# Reshaping a nanobody against a thioesterase hotdog domain

The surface this nanobody covers is a stretch of helix, part acidic and part hydrophobic, together with a neighboring strand and nearby charged side chains. It belongs to an acyl-ACP thioesterase N-terminal hotdog domain-containing protein from Acidobacteriota. All structures and binding effects here are computed, not measured.

Target sequence: MKFSHSFRVSAEDIDTQGHVNNVAYVRWIQDVAVAHWFSATTETTREKYVWMVTRHEIDYKKQAFETEEIIVKTWVGEPTRISWERFTEIRRGEDLLVKARSVWCLIDRETLKPTRISKEMKELF

Starting nanobody: QLQLVESGGGLVQAGGSMRLSCAASRNTDNYFVGWHRQAPGKQRELVAKIYSRIKFYADSVKGRFTISRDNTKNTVYLQMNSLKVEDTAVYYCAATDTILGRTYWGQGTQVTVSS

The predicted pose of the binder on its target:
């Protein structure tokens, strides 16, 4: 299941070169993943588990500028025993601005160690 | 530890507007912050919430309510337009820590929409 949201680029996102700061894209990628997890889970689940990102692979295709309307879309790929890949695309209309692949590791809050992604959890997204 | 104080509720005529505020005792950048409401005899339901610039609305309020955030004041606002009698409820601010998973609640503010 895909998750998306849109917003306008604000002045806070812009670097001294006049376009969106590359670090802002990393923040948007993480924010949409957090929002997707929260949209799909209950408080009980989130009290037991937290995700830790272990990798971001980010391709910066085109620049974005203040006031432009941005759409961020994310979805999950195939899980492993303890990790789950996530894909994110950031677009302006049909223009692909950023393409990302992230790897998130599931952590048990009580043990603070990686834990198995259950069959039930695989069905959440 | 996180304290939330709602304000702005009261009595308003149907078709009118009202703005609720939720002031947090500290920065809420890592929180989902939003509004739930509970009418007499009903379950508490999500109205709207915001995390970063990501906004969520219940279907019953889409197009009429707008959630926004002022990070300089640690305050989240709910602008309620085109109010209906069925919007009458106690409105609670809630903030959920996205790292710790804990939810904090405000005391609630009454919104009454008269016909």
């Amino acid at each position: 299941m895909k998750f998306s949201h849109s917003f306008r680029v604000s002045a806070e996102d812009i670097d001294t070169q006049g376009h969106v700061n590359n670090v802002a894209y990393v923040r948007w990628i993480q924010d949409v993943a957090v929002a997707h997890w929260f949209s799909a889970t209950t408080e009980t689940t989130r009290e037991k588990y937290v995700w830790m990102v272990t990798r971001h692979e980010i391709d910066y295709k085109k620049q974005a500028f203040e006031t432009e309307e941005i759409i961020v879309k994310t979805w999950v790929g195939e899980p492993t025993r303890i990790s789950w890949e996530r894909f994110t695309e950031i677009r302006r209309g049909e223009d692909l601005l950023v393409k990302a692949r992230s790897v998130w590791c599931l952590i048990d809050r009580e043990t603070l160690k990686p834990t198995r992604i259950s069959k039930e959890m695989k069905e959440l997204f | 530890q996180l304290q939330l104080v709602e304000s702005g509720g009261g009595l308003v005529q149907a078709g009118g507007s009202m703005r609720l505020s939720c002031a947090a005792s500290r920065n809420t950048d890592n929180y989902f912050v939003g509004w739930h409401r509970q009418a007499p005899g009903k379950q508490r339901e999500l109205v709207a919430k915001i995390y970063s610039r990501i906004k969520f609305y219940a279907d019953s309020v889409k197009g009429r309510f707008t959630i926004s955030r002022d990070n300089t004041k640690n305050t989240v606002y709910l602008q309620m337009n085109s109010l209906k009698v069925e919007d009458t409820a106690v409105y609670y601010c809630a903030a959920t820590d996205t790292i710790l998973g804990r939810t904090y609640w405000g005391q609630g503010t009454q919104v009454t929409v008269s016909s």

Numbering is sequential along each chain and follows no antibody scheme. Residues belong to the binder unless identified as the target's.

In the starting model, Tyr51 and Ser52 of the CDR2 loop hydrogen-bond to target Asp31, while Arg53, Ile54 and Phe56 lie along the strand. Phe32 in CDR1 joins Thr96 and Thr98 in CDR3 around target Phe38. Each candidate is built on the best design so far and compared with it.

## p.Gly101Tyr

If we introduce p.Gly101Tyr, should we expect the binder to improve? No, expect no meaningful change. In CDR3, Gly101 only grazes target Arg109, whereas tyrosine reaches target Phe38, Glu43, Arg46 and Glu47. The added contact brings no evident benefit, and the starting design stays.

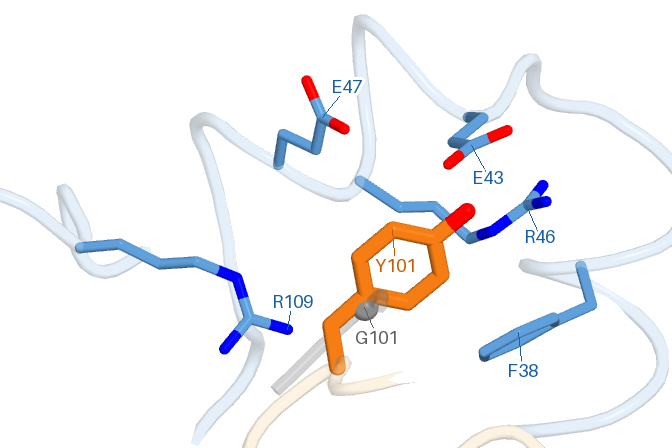
The p.Gly101Tyr swap, with the old residue in gray, the new in orange, and target Phe38, Glu43, Arg46, Glu47 and Arg109 in blue. Each close-up shows one of several predicted models, with close polar atoms joined by dashes; a bond that most other predictions lack is treated as absent in the text.

## p.Phe32Leu

Is p.Phe32Leu a good idea or a bad idea for binding? A bad idea: predicted binding drops. Phe32 rests against target Ala35 and Phe38, and leucine keeps only the latter. Tyr51 and Phe56 pick up contacts, while Thr98 loses target Val34. The broad ring probably covers this hydrophobic patch better, and it is retained.

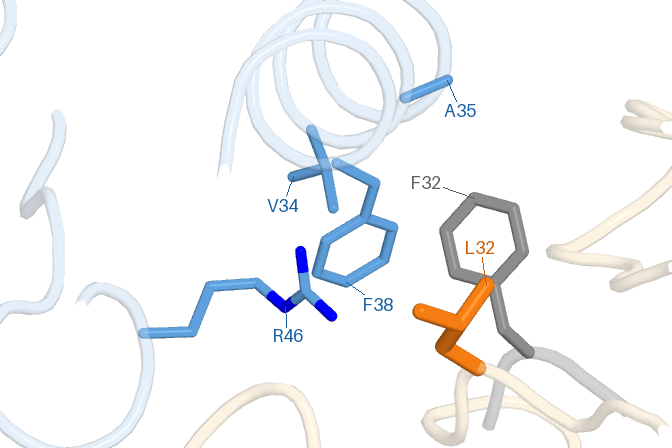
The p.Phe32Leu swap beside target Val34, Ala35, Phe38 and Arg46.

## p.Gly101Asn

Can you determine whether binding rises after p.Gly101Asn? It is predicted to rise. Glycine's glancing contact with target Arg109 gives way to asparagine lying against target Arg46. A compact polar group may suit this charged neighborhood better than tyrosine's bulky ring. Asn101 is carried forward.

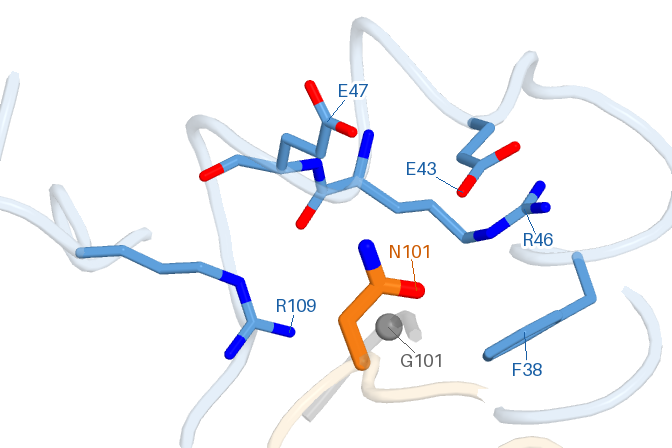
The p.Gly101Asn swap near target Glu43, Arg46 and Arg109.

## p.Arg53Gly/p.Ile54Leu

After p.Arg53Gly/p.Ile54Leu, does binding go down? Yes, computed binding goes down. Arg53 leans on target Phe7 and forms a salt bridge with target Asp13; glycine loses the bridge and hardly meets the ring. Leu54 keeps isoleucine's contact with target His5 but trades target Asp31 and Ala35 for target Val32. Lys55 and Phe56 also engage that histidine.

Removing the arginine side chain is a plausible cost, though this pair alone cannot assign blame. The candidate is set aside.

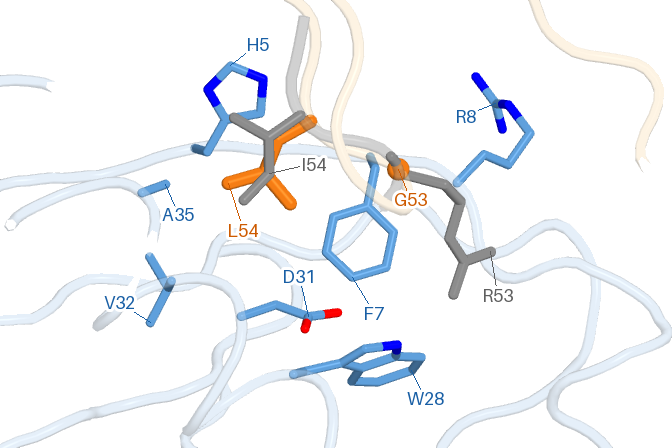
The p.Arg53Gly/p.Ile54Leu swaps with target His5, Phe7, Asp31, Val32 and Ala35.

## p.Arg53Lys/p.Asn101Trp

Should we expect an improvement from p.Arg53Lys/p.Asn101Trp? No, expect a decline. Lysine keeps arginine's partners and adds target Trp28, a hydrogen bond to target Ser10 and a salt bridge to target Glu12. Tryptophan keeps target Arg46 and spreads over target Val34, Trp37 and Phe38. Thr98 loses its contact with that phenylalanine, but the mostly richer contacts do not explain the decline. Neither swap is kept.

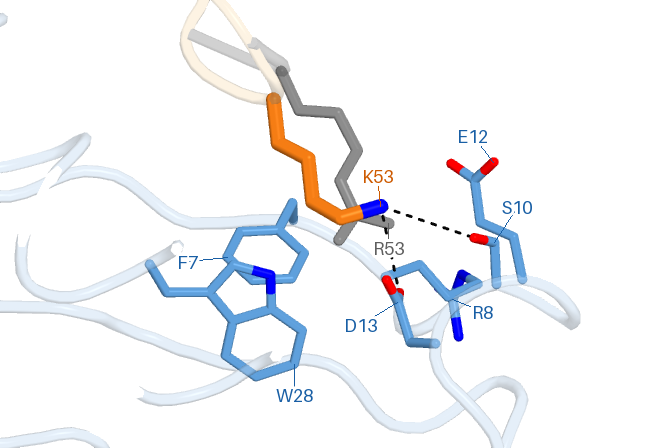
The p.Arg53Lys swap among target Phe7, Ser10, Glu12, Asp13 and Trp28.

## p.Arg53Leu/p.Thr98Gln

How about p.Arg53Leu/p.Thr98Gln: good or bad for binding? Bad, as modelled binding drops. Leu53 still meets target Phe7 but has no charge to pair with target Asp13. Gln98 touches target Val34 and Phe38, as threonine does. The lost salt bridge is a likely cause, although the swaps are not separated. Both are dropped.

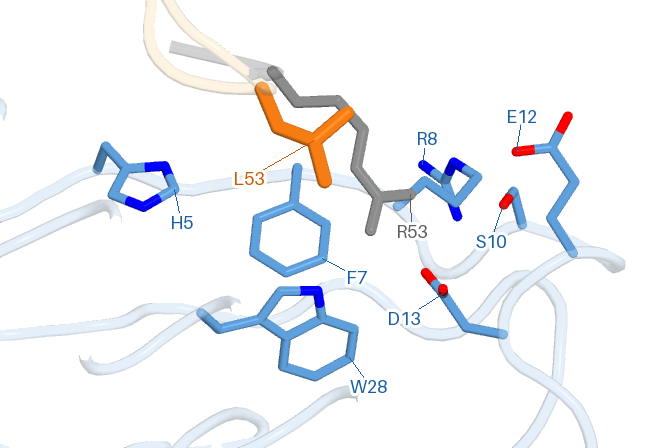
The p.Arg53Leu swap near target Phe7, Asp13 and Trp28.

## p.Ser52Arg/p.Leu100Gln

Does binding rise after p.Ser52Arg/p.Leu100Gln? No, the prediction stays flat. Arg52 replaces serine's hydrogen bond to target Asp31 with a salt bridge, and position 100 in CDR3 merely brushes target Arg109 either way. The charge pair may only repay the cost of desolvating and ordering a long side chain. The best design so far is unchanged.

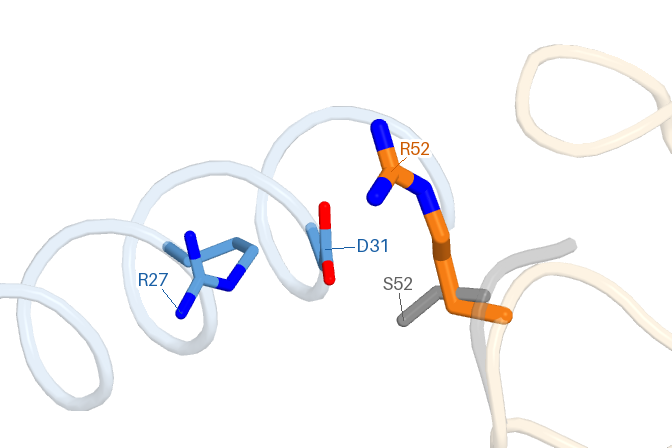
The p.Ser52Arg swap with target Arg27 and Asp31.

## p.Thr98Asp

Does p.Thr98Asp make binding go down? No, it is expected to stay level. Threonine sits against target Val34 and Phe38, while aspartate scarcely reaches them, and Phe32 gains a contact with that valine. Either the threonine contributes little or Phe32 compensates. Thr98 stays.

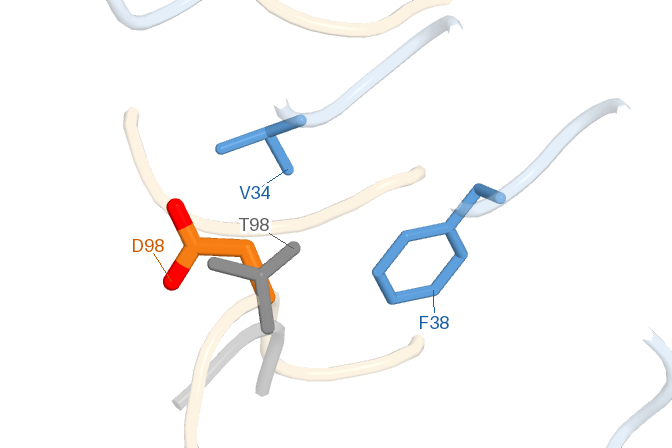
The p.Thr98Asp swap beside target Val34 and Phe38.

## p.Asn101Ser

If we introduce p.Asn101Ser, should the binder improve? No, expect about the same binding. Serine lies against target Arg46 just as asparagine does, which suggests that either small polar side chain can serve here. Asn101 remains in place.

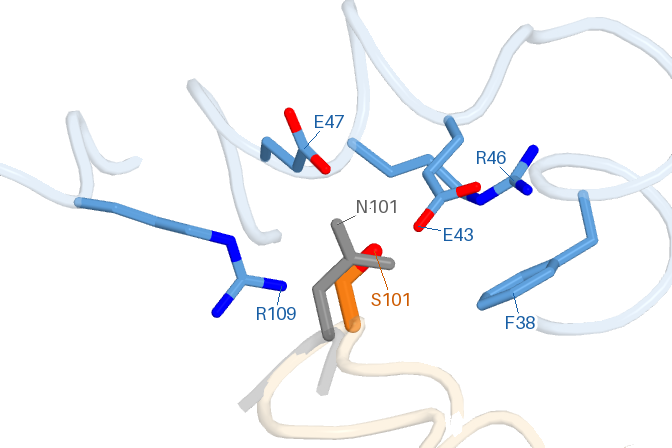
The p.Asn101Ser swap near target Glu43, Arg46 and Glu47.

## p.Ile54Arg/p.Thr98Glu

Is p.Ile54Arg/p.Thr98Glu a good idea or a bad one? A very bad one: predicted binding drops sharply. Ile54 fits against target His5, Asp31 and Ala35, and Thr98 against target Val34 and Phe38. The candidate cannot be placed reliably on the target, so its new contacts are unknown.

Since position 98 tolerates aspartate, suspicion falls on forcing a long, charged arginine into isoleucine's place, but that is an inference. Neither swap is kept.

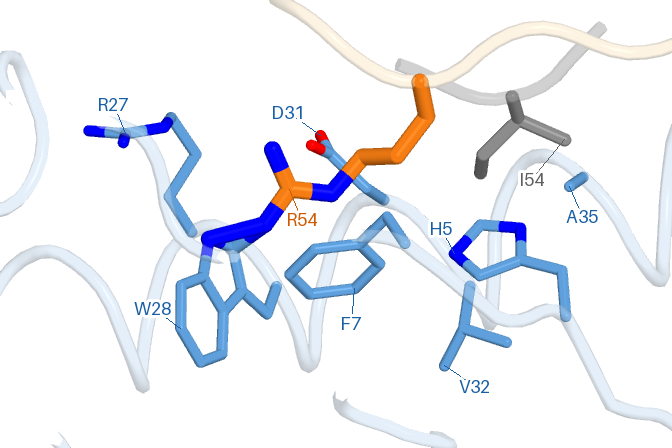
The p.Ile54Arg swap with target His5, Asp31, Val32 and Ala35.

## p.Tyr51Pro/p.Ile99Val

Can you tell whether binding rises after p.Tyr51Pro/p.Ile99Val? It is computed to fall steeply. Tyr51 hydrogen-bonds to target Asp31 and touches target Val34, while the backbone of Ile99 bonds to target Arg109. No trustworthy bound arrangement emerges after the swaps.

Valine could in principle keep a backbone bond, whereas proline removes the phenol ring and constrains CDR2, making it the likelier, though unproven, culprit. Both are discarded.

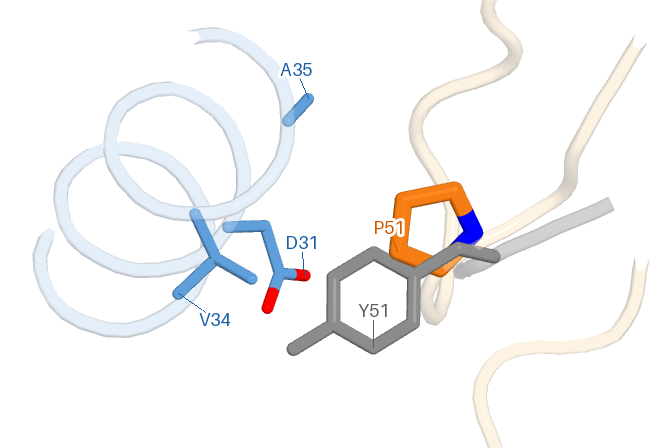
The p.Tyr51Pro swap beside target Asp31, Val34 and Ala35.

## p.Ile54Leu

After p.Ile54Leu alone, does binding go down? No, predicted binding goes up instead. Leucine keeps target His5 and exchanges target Asp31 and Ala35 for target Phe7, while Phe56 also reaches the histidine. Branching farther from the backbone may let the side chain settle better against the strand.

Leu54 is carried forward. Its success alone points to Gly53 as the liability in the earlier pair.

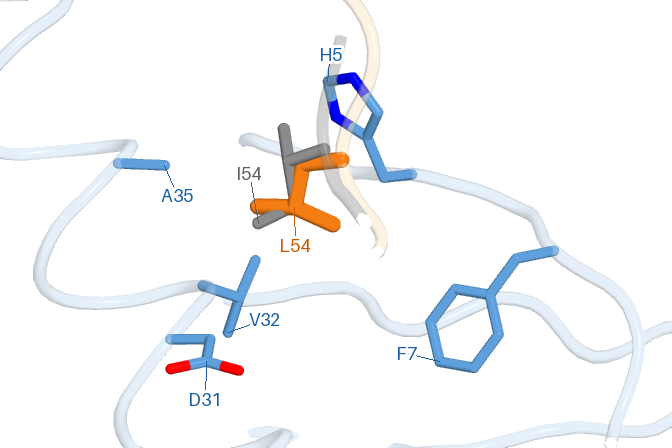
The p.Ile54Leu swap among target His5, Phe7, Asp31 and Ala35.

## p.Thr98Val

Should we expect p.Thr98Val to improve the binder? No, expect little difference. Valine has nearly threonine's shape, with a methyl replacing the hydroxyl, and likewise meets target Val34 and Phe38. Together with the aspartate result, this suggests a permissive position. Thr98 is retained.

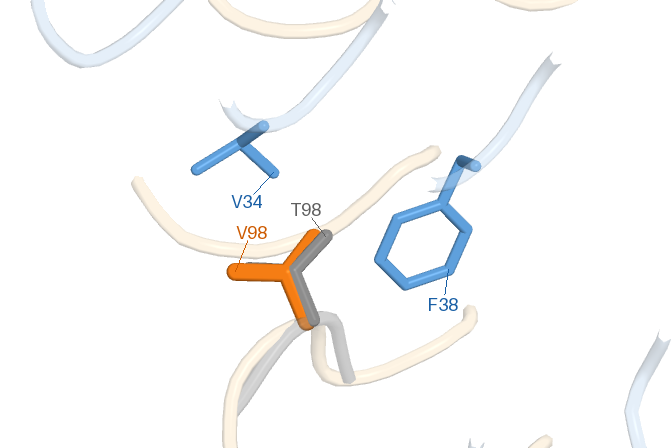
The p.Thr98Val swap beside target Val34 and Phe38.

## p.Asn30Thr/p.Arg53Tyr

Would p.Asn30Thr/p.Arg53Tyr be good or bad for binding? Good: modelled affinity rises. In the best design so far, Arg53 touches target Phe7, bridges to target Asp13, and hydrogen-bonds to target Ser10 and the backbone of target Arg8. Tyrosine gives up those polar links to nestle among target Phe7, Trp28 and Val72, hydrogen-bonding to the tryptophan's backbone. In CDR1, Asn30 only skims target Arg27, and Thr30 has no lasting partner.

A ring that fills a hydrophobic site while making a hydrogen bond is the likelier source of the gain, though neither swap is tested alone. Both are carried forward.

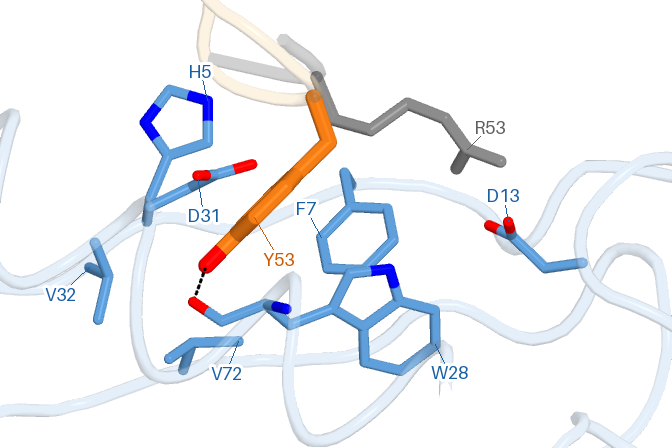
The p.Arg53Tyr swap with target Phe7, Asp13, Trp28 and Val72.

## p.Tyr51Arg

Does binding rise after p.Tyr51Arg? No, it is predicted to fall. Arginine turns the hydrogen bond with target Asp31 into a salt bridge and still reaches target Val34. Elsewhere, Asn101 loses the hydrogen bonds it now makes to target Arg46 and the backbone of target Glu43. The rigid ring may seat the binder in a way a flexible chain cannot. Tyr51 stays.

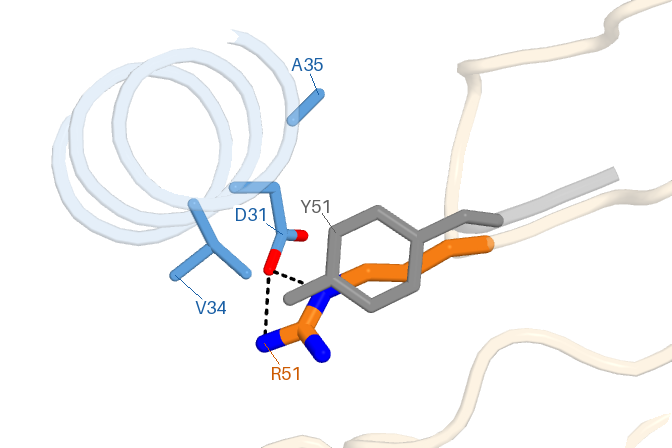
The p.Tyr51Arg swap near target Asp31, Val34 and Ala35.

## p.Tyr53Ile

Will binding go down with p.Tyr53Ile? Yes, computed binding declines. Isoleucine keeps target Phe7 and Trp28 but loses target Val72 and the backbone hydrogen bond, while Leu54 trades target Asp31 for target Phe3. Hydrophobicity alone seems a poor substitute for tyrosine's reach and hydroxyl. Tyr53 is kept.

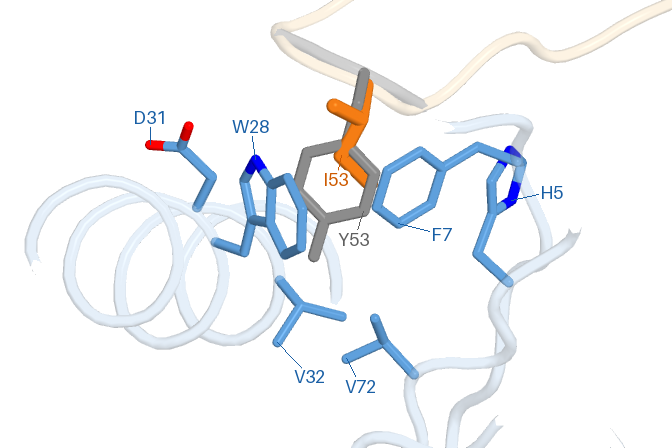
The p.Tyr53Ile swap among target Phe7, Trp28 and Val72.

## p.Tyr51Asn

If we introduce p.Tyr51Asn, should we expect an improvement? No, expect a large decline. Where tyrosine spans target Asp31 and Val34, the asparagine candidate yields no dependable model of the complex. Asparagine can form hydrogen bonds but is probably too short to serve both partners, which would also explain why the longer arginine costs less. The swap is rejected.

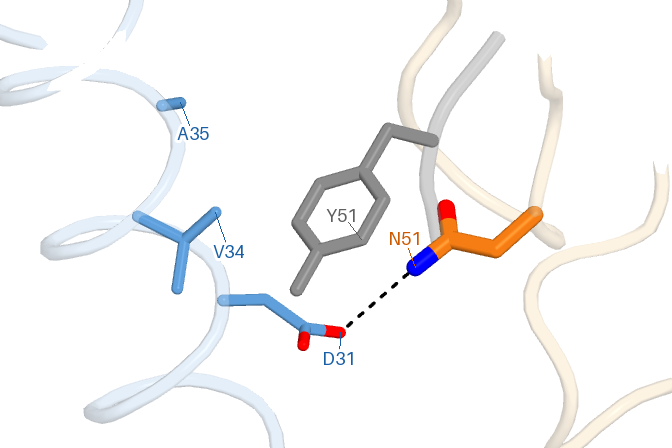
The p.Tyr51Asn swap beside target Asp31, Val34 and Ala35.

## p.Tyr51Ile/p.Leu54Phe

Is p.Tyr51Ile/p.Leu54Phe a good or a bad idea for binding? A bad one: predicted binding plunges. Ile51 loses the hydrogen bond to target Asp31 and makes only faint contact with the helix. Phe54 adds target Phe7 and Val32 to leucine's partners. Meanwhile Tyr53 shifts toward target Ser10, giving up target Val72 and its bond to the backbone of target Trp28.

The other results at position 51 implicate the loss of tyrosine, but the larger Phe54 may also displace its neighbor. Neither swap is kept.

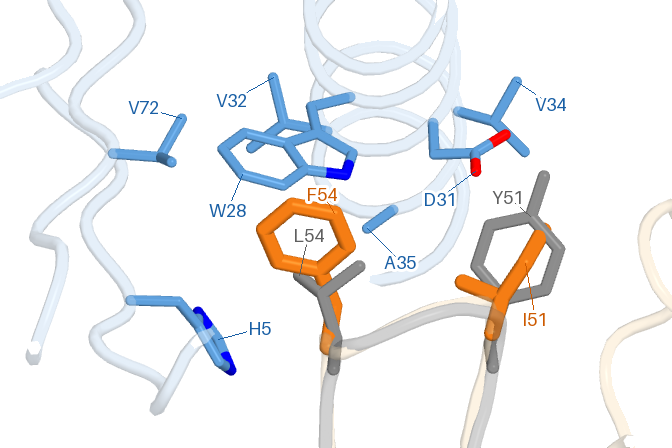
The p.Tyr51Ile/p.Leu54Phe swaps with target His5, Trp28, Asp31, Val32, Val34 and Val72.

## The resulting design: p.Asn30Thr/p.Arg53Tyr/p.Ile54Leu/p.Gly101Asn

The best design overall is predicted to bind far better than the start, and its interface is modelled with confidence.

Final sequence: QLQLVESGGGLVQAGGSMRLSCAASRNTDTYFVGWHRQAPGKQRELVAKIYSYLKFYADSVKGRFTISRDNTKNTVYLQMNSLKVEDTAVYYCAATDTILNRTYWGQGTQVTVSS

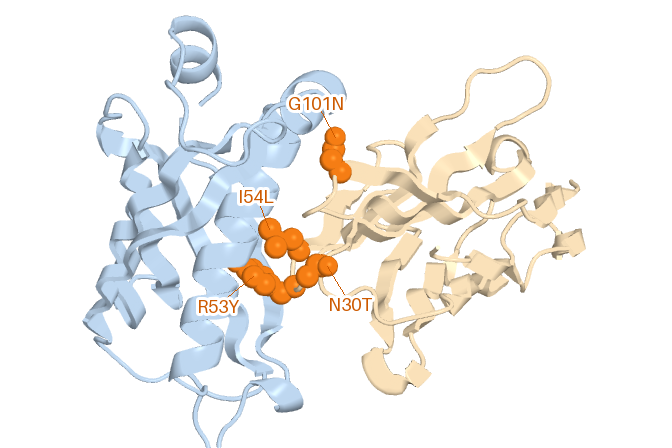
The whole final complex, with the target in pale blue, the binder in pale orange and the side chains that differ from the start as orange spheres.

## What this target wants from a binder

The predictions favor an interface built around CDR2. Position 51 wants tyrosine, hydrogen-bonded to target Asp31 and resting on target Val34, with Ser52 sharing the aspartate. Position 53 does best in the design with tyrosine, reaching among target Phe7, Trp28 and Val72. At position 54, leucine is favored over isoleucine beside target His5. The Lys55 backbone bonds to that histidine, and Phe56 covers target Phe3.

Outside CDR2, the models prefer phenylalanine to leucine at position 32, against target Ala35 and Phe38, and a small polar residue at 101, asparagine or serine, next to target Arg46. Position 98 accepts threonine, valine or aspartate, and the paired swaps at 52 and 100 make little difference.

Above all, the predictions argue against replacing Tyr51. They also discourage glycine or aliphatic side chains at 53 and, less certainly, arginine at 54. Extra contacts or a new salt bridge do not by themselves bring better predicted binding on this surface.